Shikimate kinase is a bacterial enzyme that phosphorylates shikimate on the route to the aromatic amino acids. The site considered here is formed by several helices and neighbouring loops, and it is rich in arginine and lysine, with hydrophobic patches in between. The binder is a helical minibinder of 66 residues that meets this surface mainly through its first and third helices.

Target sequence: MAQKNGKDPGPALNIYLTGFMCAGKTLTGGALAAALGLPFLDSDALLRKKTGTRLAVIIRRDGLGVFRRLEAALVKELAARGGRVIALGGGVYPSRRWKGLLKRTGTTVFLDCPWPELAKRLEAERSGRPLLDGPWEKALPRAKKLYEARRVFYRRADIKIDTAGLNPRQAAEKIKKALSE

Starting binder: QRRASRKEEQLRLFVEVIADFEELYARYNRSSNPEDRRNFAGGSFQAELLEEIDELGDDFLDLLEE

Computed backbone of the complex, before any changes:
Amino acid sequence: MAQKNGKDPGPALNIYLTGFMCAGKTLTGGALAAALGLPFLDSDALLRKKTGTRLAVIIRRDGLGVFRRLEAALVKELAARGGRVIALGGGVYPSRRWKGLLKRTGTTVFLDCPWPELAKRLEAERSGRPLLDGPWEKALPRAKKLYEARRVFYRRADIKIDTAGLNPRQAAEKIKKALSE
Amino acid sequence: QRRASRKEEQLRLFVEVIADFEELYARYNRSSNPEDRRNFAGGSFQAELLEEIDELGDDFLDLLEE
């Protein structure tokens, strides 16, 4: 993997996994890191650990501006070192806000889980997700609209991986192959 | 022309999604149902919904500048 321009992140670039909720970023990211012999990091998990509290508490107590600054600081901290596989939280993808940093410090991979399969995962994992709360006949179309709205930004990723029918290990091998091409 | 039509459809989609989440926020905020109030008044659902609405607004502006 060639070093990108900018700060000195070391000899190798990061691999950033992006995608919609329930797209398998954590499981696939862990499998990919193992296959590459690289460390694996999950930005949402690290933010919770670093702050010692739930994100909702930060937003309620300190406001969205403080939350956004904490998130930005963490992402910048992760990007300052290379050679790691990083699963990005839902608000971090190749939007205008992030695409410059991500491009300078690594390769972005979109885990493109097709909607029919994603819908099944969303139903199975809906507990505790406010975006999926309420009667399913209303929650599912709302989630589909969000998925379609955000997909244009996910598709800005350097690599797009169709994960249809793949388990995390198979998805990781597909990513590994794409990285060597 | 075709790109402009797709952009208009994408912008309309963002407006619809934002409206959907604002309606969800309003539903929970005004609900007298004990389960709805517990979920919302407990804090995490309200905060997560407000965060999502804010992020969608940023995405909408990003798309406009494209």
């Amino acid at each position: 993997m060639a070093q990108k321009n900018g700060k000195d992140p070391g000899p190798a670039l990061n691999i950033y996994l992006t995608g919609f909720m329930c797209a398998g970023k954590t499981l696939t990211g862990g499998a990919l890191a193992a296959a590459l012999g690289l460390p694996f990091l999950d930005s949402d998990a690290l933010l919770r650990k670093k702050t010692g509290t739930r994100l909702a508490v930060i937003i309620r107590r300190d406001g969205l501006g403080v939350f956004r600054r904490l998130e930005a600081a963490l992402v910048k901290e992760l990007a300052a070192r290379g050679g790691r596989v990083i699963a990005l939280g839902g608000g971090v993808y190749p939007s205008r806000r992030w695409k410059g940093l991500l491009k300078r410090t690594g390769t972005t991979v979109f885990l493109d889980c097709p909607w029919p399969e994603l819908a099944k995962r969303l139903e199975a994992e809906r507990s505790g997700r406010p975006l999926l709360d309420g009667p399913w006949e209303k929650a599912l179309p709302r989630a589909k609209k969000l998925y379609e709205a955000r997909r244009v930004f996910y598709r800005r990723a350097d690599i797009k991986i169709d994960t249809a029918g793949l388990n995390p290990r198979q998805a990781a091998e597909k990513i590994k192959k794409a990285l060597s091409e | 022309q075709r790109r402009a039509s797709r952009k208009e459809e994408q912008l309309r989609l963002f407006v619809e999604v934002i409206a959907d989440f604002e309606e969800l926020y309003a539903r929970y905020n005004r609900s007298s149902n004990p389960e709805d109030r517990r979920n919302f008044a407990g804090g995490s659902f309200q905060a997560e919904l407000l965060e999502e609405i804010d992020e969608l607004g940023d995405d909408f502006l990003d798309l406009l500048e494209e």

All structures and changes in binding described here come from computation, and none has been checked by experiment. Each round makes one or more swaps in the parent sequence, meaning the best design so far, and is judged against it.

Round 1 puts alanine in place of both Leu13 and Glu65 of the binder, and the pair is predicted to impair binding. In the parent, Leu13 lies against the target's Lys145, Glu148 and Ala149, while Glu65 forms a salt bridge with the target's Arg96. Alanine offers little surface and no charge, so both interactions probably suffer. The variant cannot be placed reliably on the target, and the cost cannot be divided between the swaps.

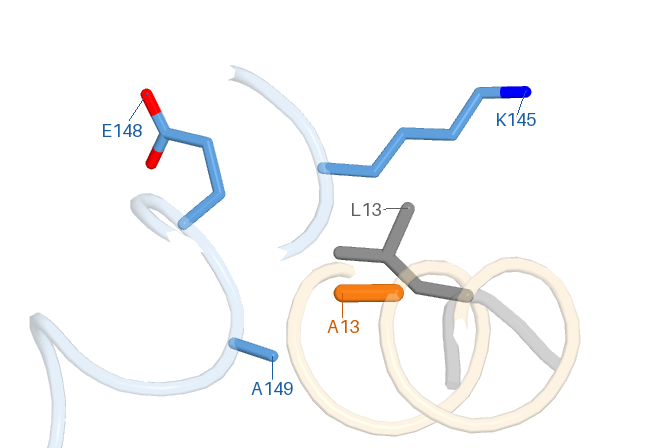
Alanine in place of binder Leu13 beside target Lys145, Glu148 and Ala149, with the old side chain gray, the new one orange and the target's residues blue. Dashes in these pictures mark polar contacts in a single prediction; only those that persist from model to model count as bonds in the text.

Round 2 tries alanine in place of binder Asp20 together with tryptophan in place of Asp58. The result is expected to be a weaker binder. Asp20 rests against the target's Arg142 and pairs with its Lys145, and Asp58 pairs with its Arg68. Removing acids that face a basic surface is a plausible cause, though tryptophan's bulk may also matter, and there is no trustworthy model of the complex to settle it.

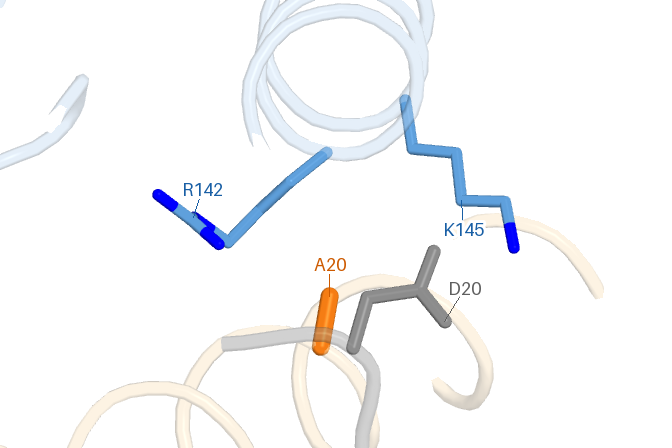
Alanine in place of binder Asp20, with target Arg142 and Lys145.

In round 3, asparagine in place of binder Asp20 is predicted to weaken binding. Asparagine has nearly the shape of aspartate but is neutral, so it cannot keep the salt bridge to the target's Lys145. Although the variant's position on the target is uncertain, so close a replacement suggests that the charge itself matters here.

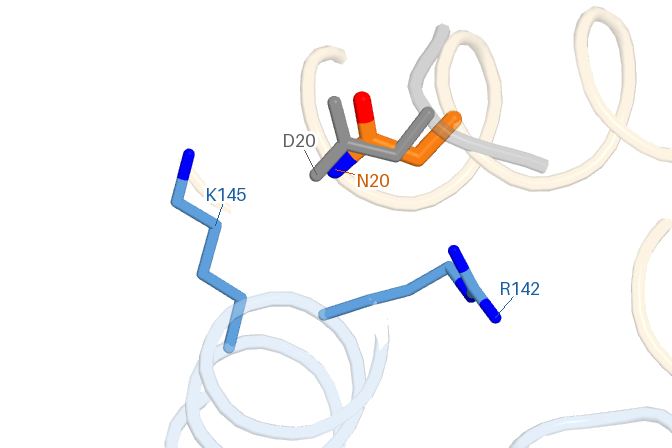
Asparagine in place of binder Asp20, with target Arg142 and Lys145.

Round 4 brings aspartate in place of Ser44, at the start of the binder's third helix, and is predicted to improve binding. Serine only grazes the target's Arg54 and Ala56, whereas aspartate sits against Ala56 and forms a salt bridge with Arg60. The gain probably comes from giving that arginine a charged partner. Elsewhere, the backbone of binder Gly42 hydrogen-bonds to the same arginine, and binder Glu55 trades an unfavourable approach to the target's Glu71 for a hydrogen bond with its Tyr93. This variant becomes the parent sequence.

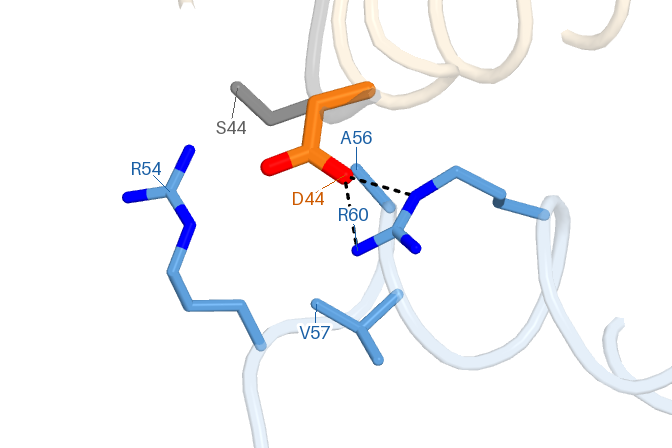
Aspartate in place of binder Ser44, with target Arg54, Ala56, Val57 and Arg60.

With tryptophan in place of binder Leu49, round 5 is expected to give a weaker binder. Leucine makes a hydrophobic contact with Pro130 in a target loop. The fused rings of tryptophan may be too broad for that spot, but this is only an inference, since no dependable bound arrangement emerges.

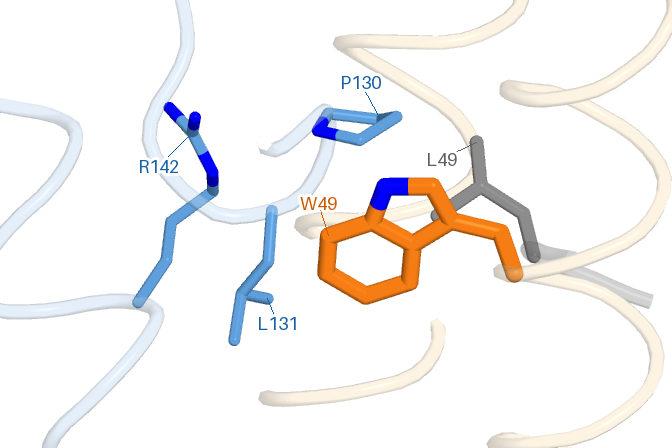
Tryptophan in place of binder Leu49, with target Pro130, Leu131 and Arg142.

Round 6 has tyrosine in place of binder Leu49, which is predicted to leave binding about the same. Tyrosine keeps the contact with the target's Pro130 and adds a hydrogen bond to its backbone, so an aromatic ring can fit here. However, binder Phe21 loses touch with the target's Arg142, and binder Glu55 with its Tyr93, which may offset the new bond. The parent keeps its leucine.

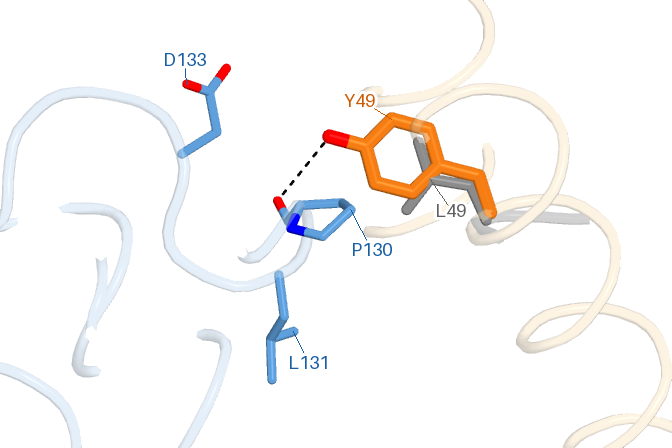
Tyrosine in place of binder Leu49, with target Pro130, Leu131 and Asp133.

Tyrosine in place of binder Leu56, the swap of round 7, is predicted to impair binding. The original leucine meets the target's Leu146 in a simple hydrophobic pairing. A larger, rigid ring with a polar tip could crowd that contact, although the variant is too poorly placed to show a particular clash.

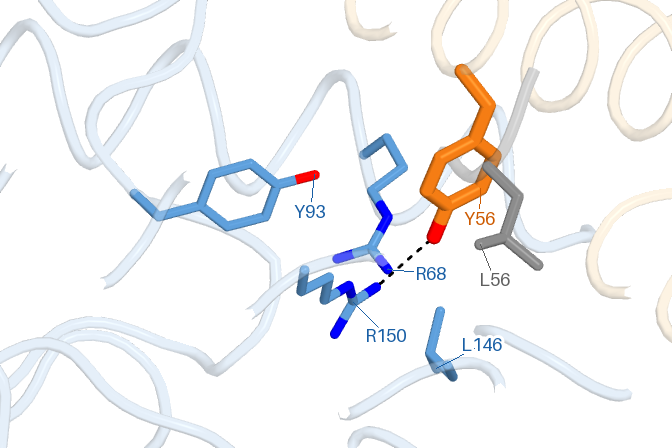
Tyrosine in place of binder Leu56, with target Arg68, Tyr93, Leu146 and Arg150.

Round 8 sets valine in place of binder Leu61, and binding is expected to stay much as it is. Leucine merely brushes the target's Arg96, and the shorter valine makes no lasting contact, so there seems little to lose. The hydrogen bond from binder Glu55 to target Tyr93 also disappears, at no evident cost. The swap is not kept.

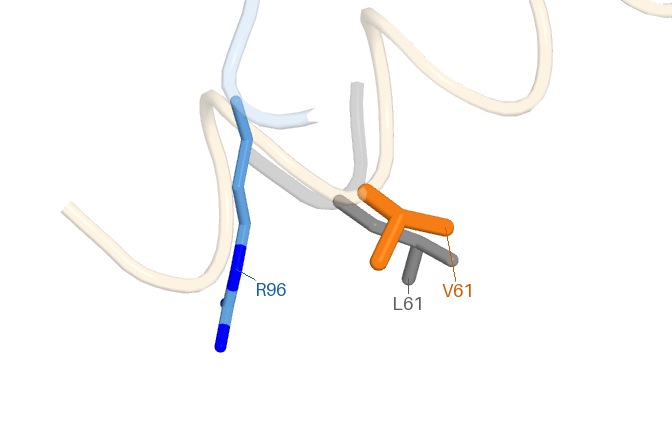
Valine in place of binder Leu61, with target Arg96.

In round 9, glutamate in place of binder Asp62 is predicted to strengthen binding. Aspartate already hydrogen-bonds to the backbone of the target's Arg96, lies against that residue and Phe153, and pairs with Arg156. Glutamate preserves all of this and adds a salt bridge to the target's Lys99, presumably because it carries the same charge one carbon farther out. Binder Glu52 also gains contact with target Leu146, while the Glu55 bond to Tyr93 again drops out. Glu62 joins Asp44 in the parent sequence.

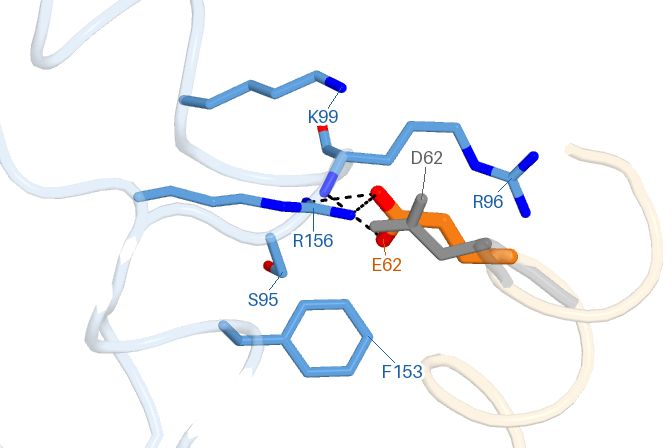
Glutamate in place of binder Asp62, with target Ser95, Arg96, Lys99, Phe153 and Arg156.

Round 10 introduces proline in place of binder Leu49 and is expected to produce a far weaker binder. Proline cannot donate the backbone hydrogen bond that a helix needs, and it lacks leucine's reach toward the target's Pro130. It may therefore both distort the third helix and give up a hydrophobic contact, though no credible complex is obtained.

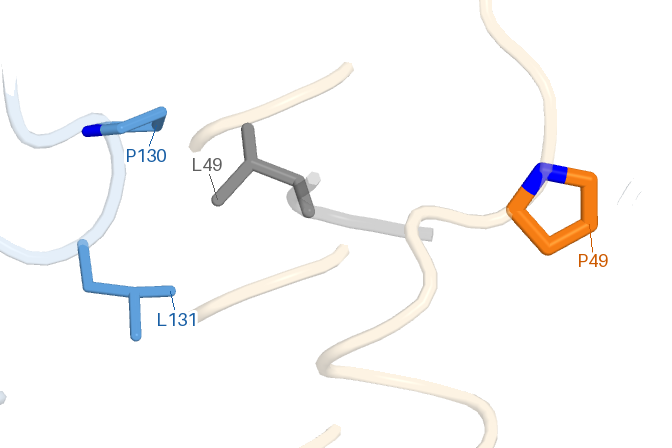
Proline in place of binder Leu49, laid onto the earlier design's pose, with target Pro130 and Leu131.

Round 11 combines methionine in place of binder Asp44 with alanine in place of Leu61, a change predicted to weaken binding. In the current parent, Asp44 bridges to the target's Arg54 and Arg60 and touches Ala56. Neither new side chain holds on to the target, and binder Asp59 also loses a salt bridge to target Arg150. Since position 61 tolerates valine, the missing acid at 44 is the likelier cause, but the two swaps are not tested apart.

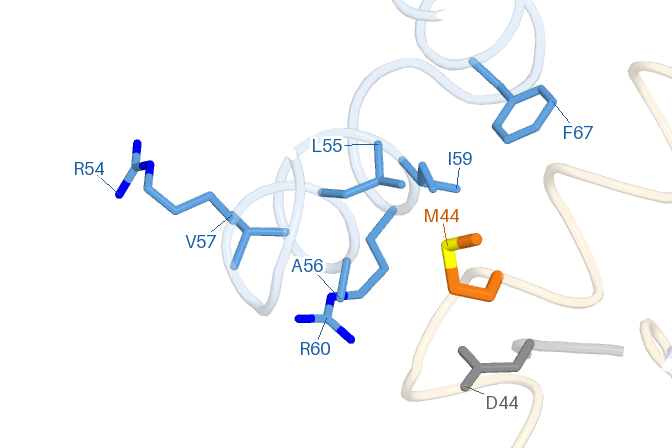
Methionine in place of binder Asp44, with target Arg54, Leu55, Ala56, Val57, Ile59, Arg60 and Phe67.

For round 12, asparagine in place of binder Leu49 is predicted to impair binding severely. The variant's placement is again unresolved, but a short polar side chain is a poor substitute for leucine against the target's Pro130. Taken together, the swaps here suggest a need for a helix-compatible side chain with ample nonpolar surface, with tyrosine acceptable and tryptophan too large.

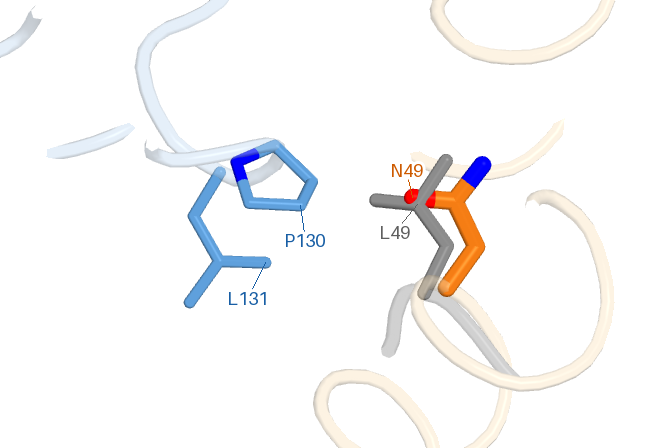
Asparagine in place of binder Leu49, laid onto the earlier design's pose, with target Pro130 and Leu131.

Round 13 puts asparagine in place of binder Leu13, and this design is expected to be a weaker binder. Where leucine nestles against the target's Lys145, Glu148 and Ala149, asparagine only skims them. Binder Gln10 loses its hydrogen bonds to the backbone of target Glu148 and Ala149, and binder Glu52 slips off target Leu146. Leucine's nonpolar bulk appears to seat the first helix, which is consistent with round 1.

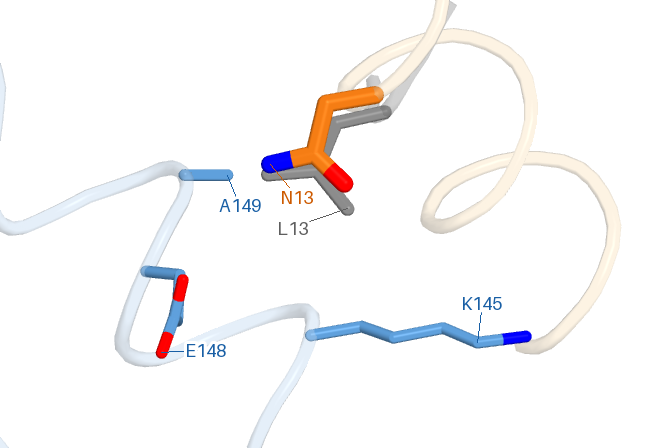
Asparagine in place of binder Leu13, with target Lys145, Glu148 and Ala149.

Phenylalanine in place of binder Glu51, in round 14, is predicted to make little difference to binding. Glutamate lies against the target's Ile59, Leu64 and Phe67, close to the like charge of Glu71. The ring removes that repulsion, keeps those contacts and reaches Arg68 too. Binder Asp58 gains a salt bridge to target Arg97, but binder Glu52 and Asp59 lose their respective contacts with target Leu146 and Arg150. Gains and losses may cancel, and the parent stands.

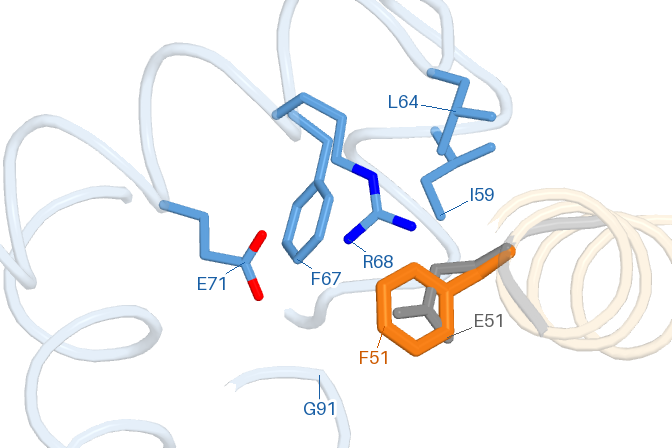
Phenylalanine in place of binder Glu51, with target Ile59, Leu64, Phe67, Arg68, Glu71 and Gly91.

Round 15 pairs tyrosine in place of binder Glu51 with asparagine in place of Glu55, and together they are predicted to improve binding. In the parent, both glutamates sit near the target's Glu71. Tyrosine now hydrogen-bonds to that acid and settles among the target's Leu55, Ile59, Phe67, Arg68 and Gly91. Asparagine gives up the glutamate's salt bridge to target Arg150 and hydrogen-bonds to Arg68 instead. Binder Asp54 and Asp58 gain salt bridges to target Arg97, while binder Gln10 and Asp59 lose their respective links to target Glu148 and Arg150. Replacing repulsion with hydrogen bonds is a reasonable explanation, but neither swap can be credited alone. Both are kept.

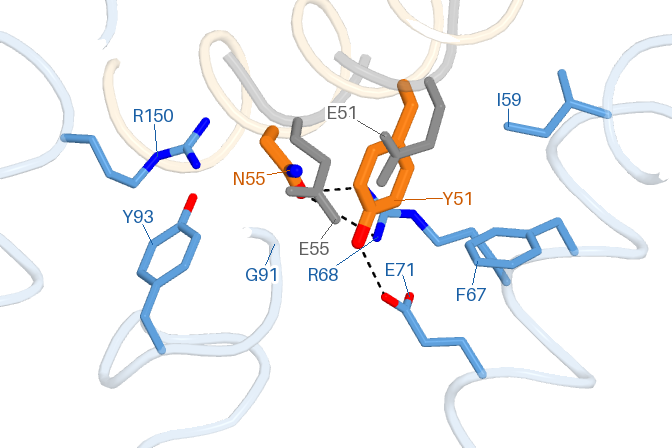
Tyrosine in place of binder Glu51 and asparagine in place of Glu55, with target Ile59, Phe67, Arg68, Glu71, Gly91, Tyr93 and Arg150.

The best design overall thus carries Asp44, Tyr51, Asn55 and Glu62. It is predicted to bind far more strongly than the starting binder, and its interface is modelled with confidence.

Final binder: QRRASRKEEQLRLFVEVIADFEELYARYNRSSNPEDRRNFAGGDFQAELLYEIDNLGDDFLELLEE

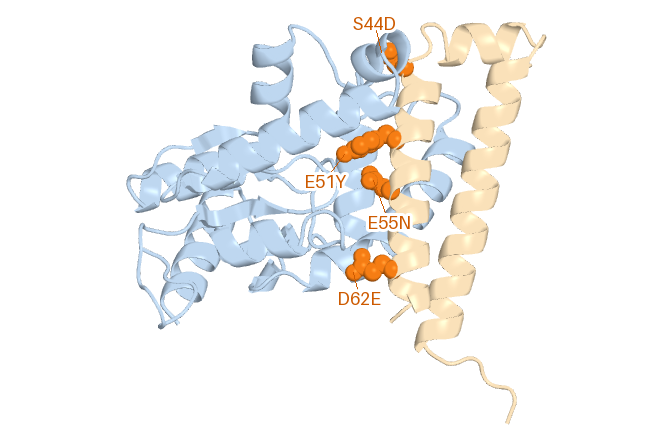
The whole final complex, with the target pale blue, the binder pale orange and the side chains that differ from the start as orange spheres.

For this target, the predictions favor acids that face its basic residues: binder Asp20 toward Lys145, Asp44 toward Arg54 and Arg60, and the longer Glu62 toward Lys99 and Arg156. The exception lies near the target's Glu71, where they favor the neutral hydrogen-bonding pair of binder Tyr51 and Asn55. They also favor keeping leucine at binder positions 13, 49 and 56, against the target's Ala149, Pro130 and Leu146 respectively, with tyrosine tolerated at 49. Binder Phe14, Val17 and Phe21 add hydrophobic contacts but are untested, and position 61 seems to contribute little. The changes to avoid, by these predictions, are removing the charge at 20 and probably at 44, placing a short polar side chain at 13 or 49, putting proline or tryptophan at 49, and enlarging 56 to tyrosine.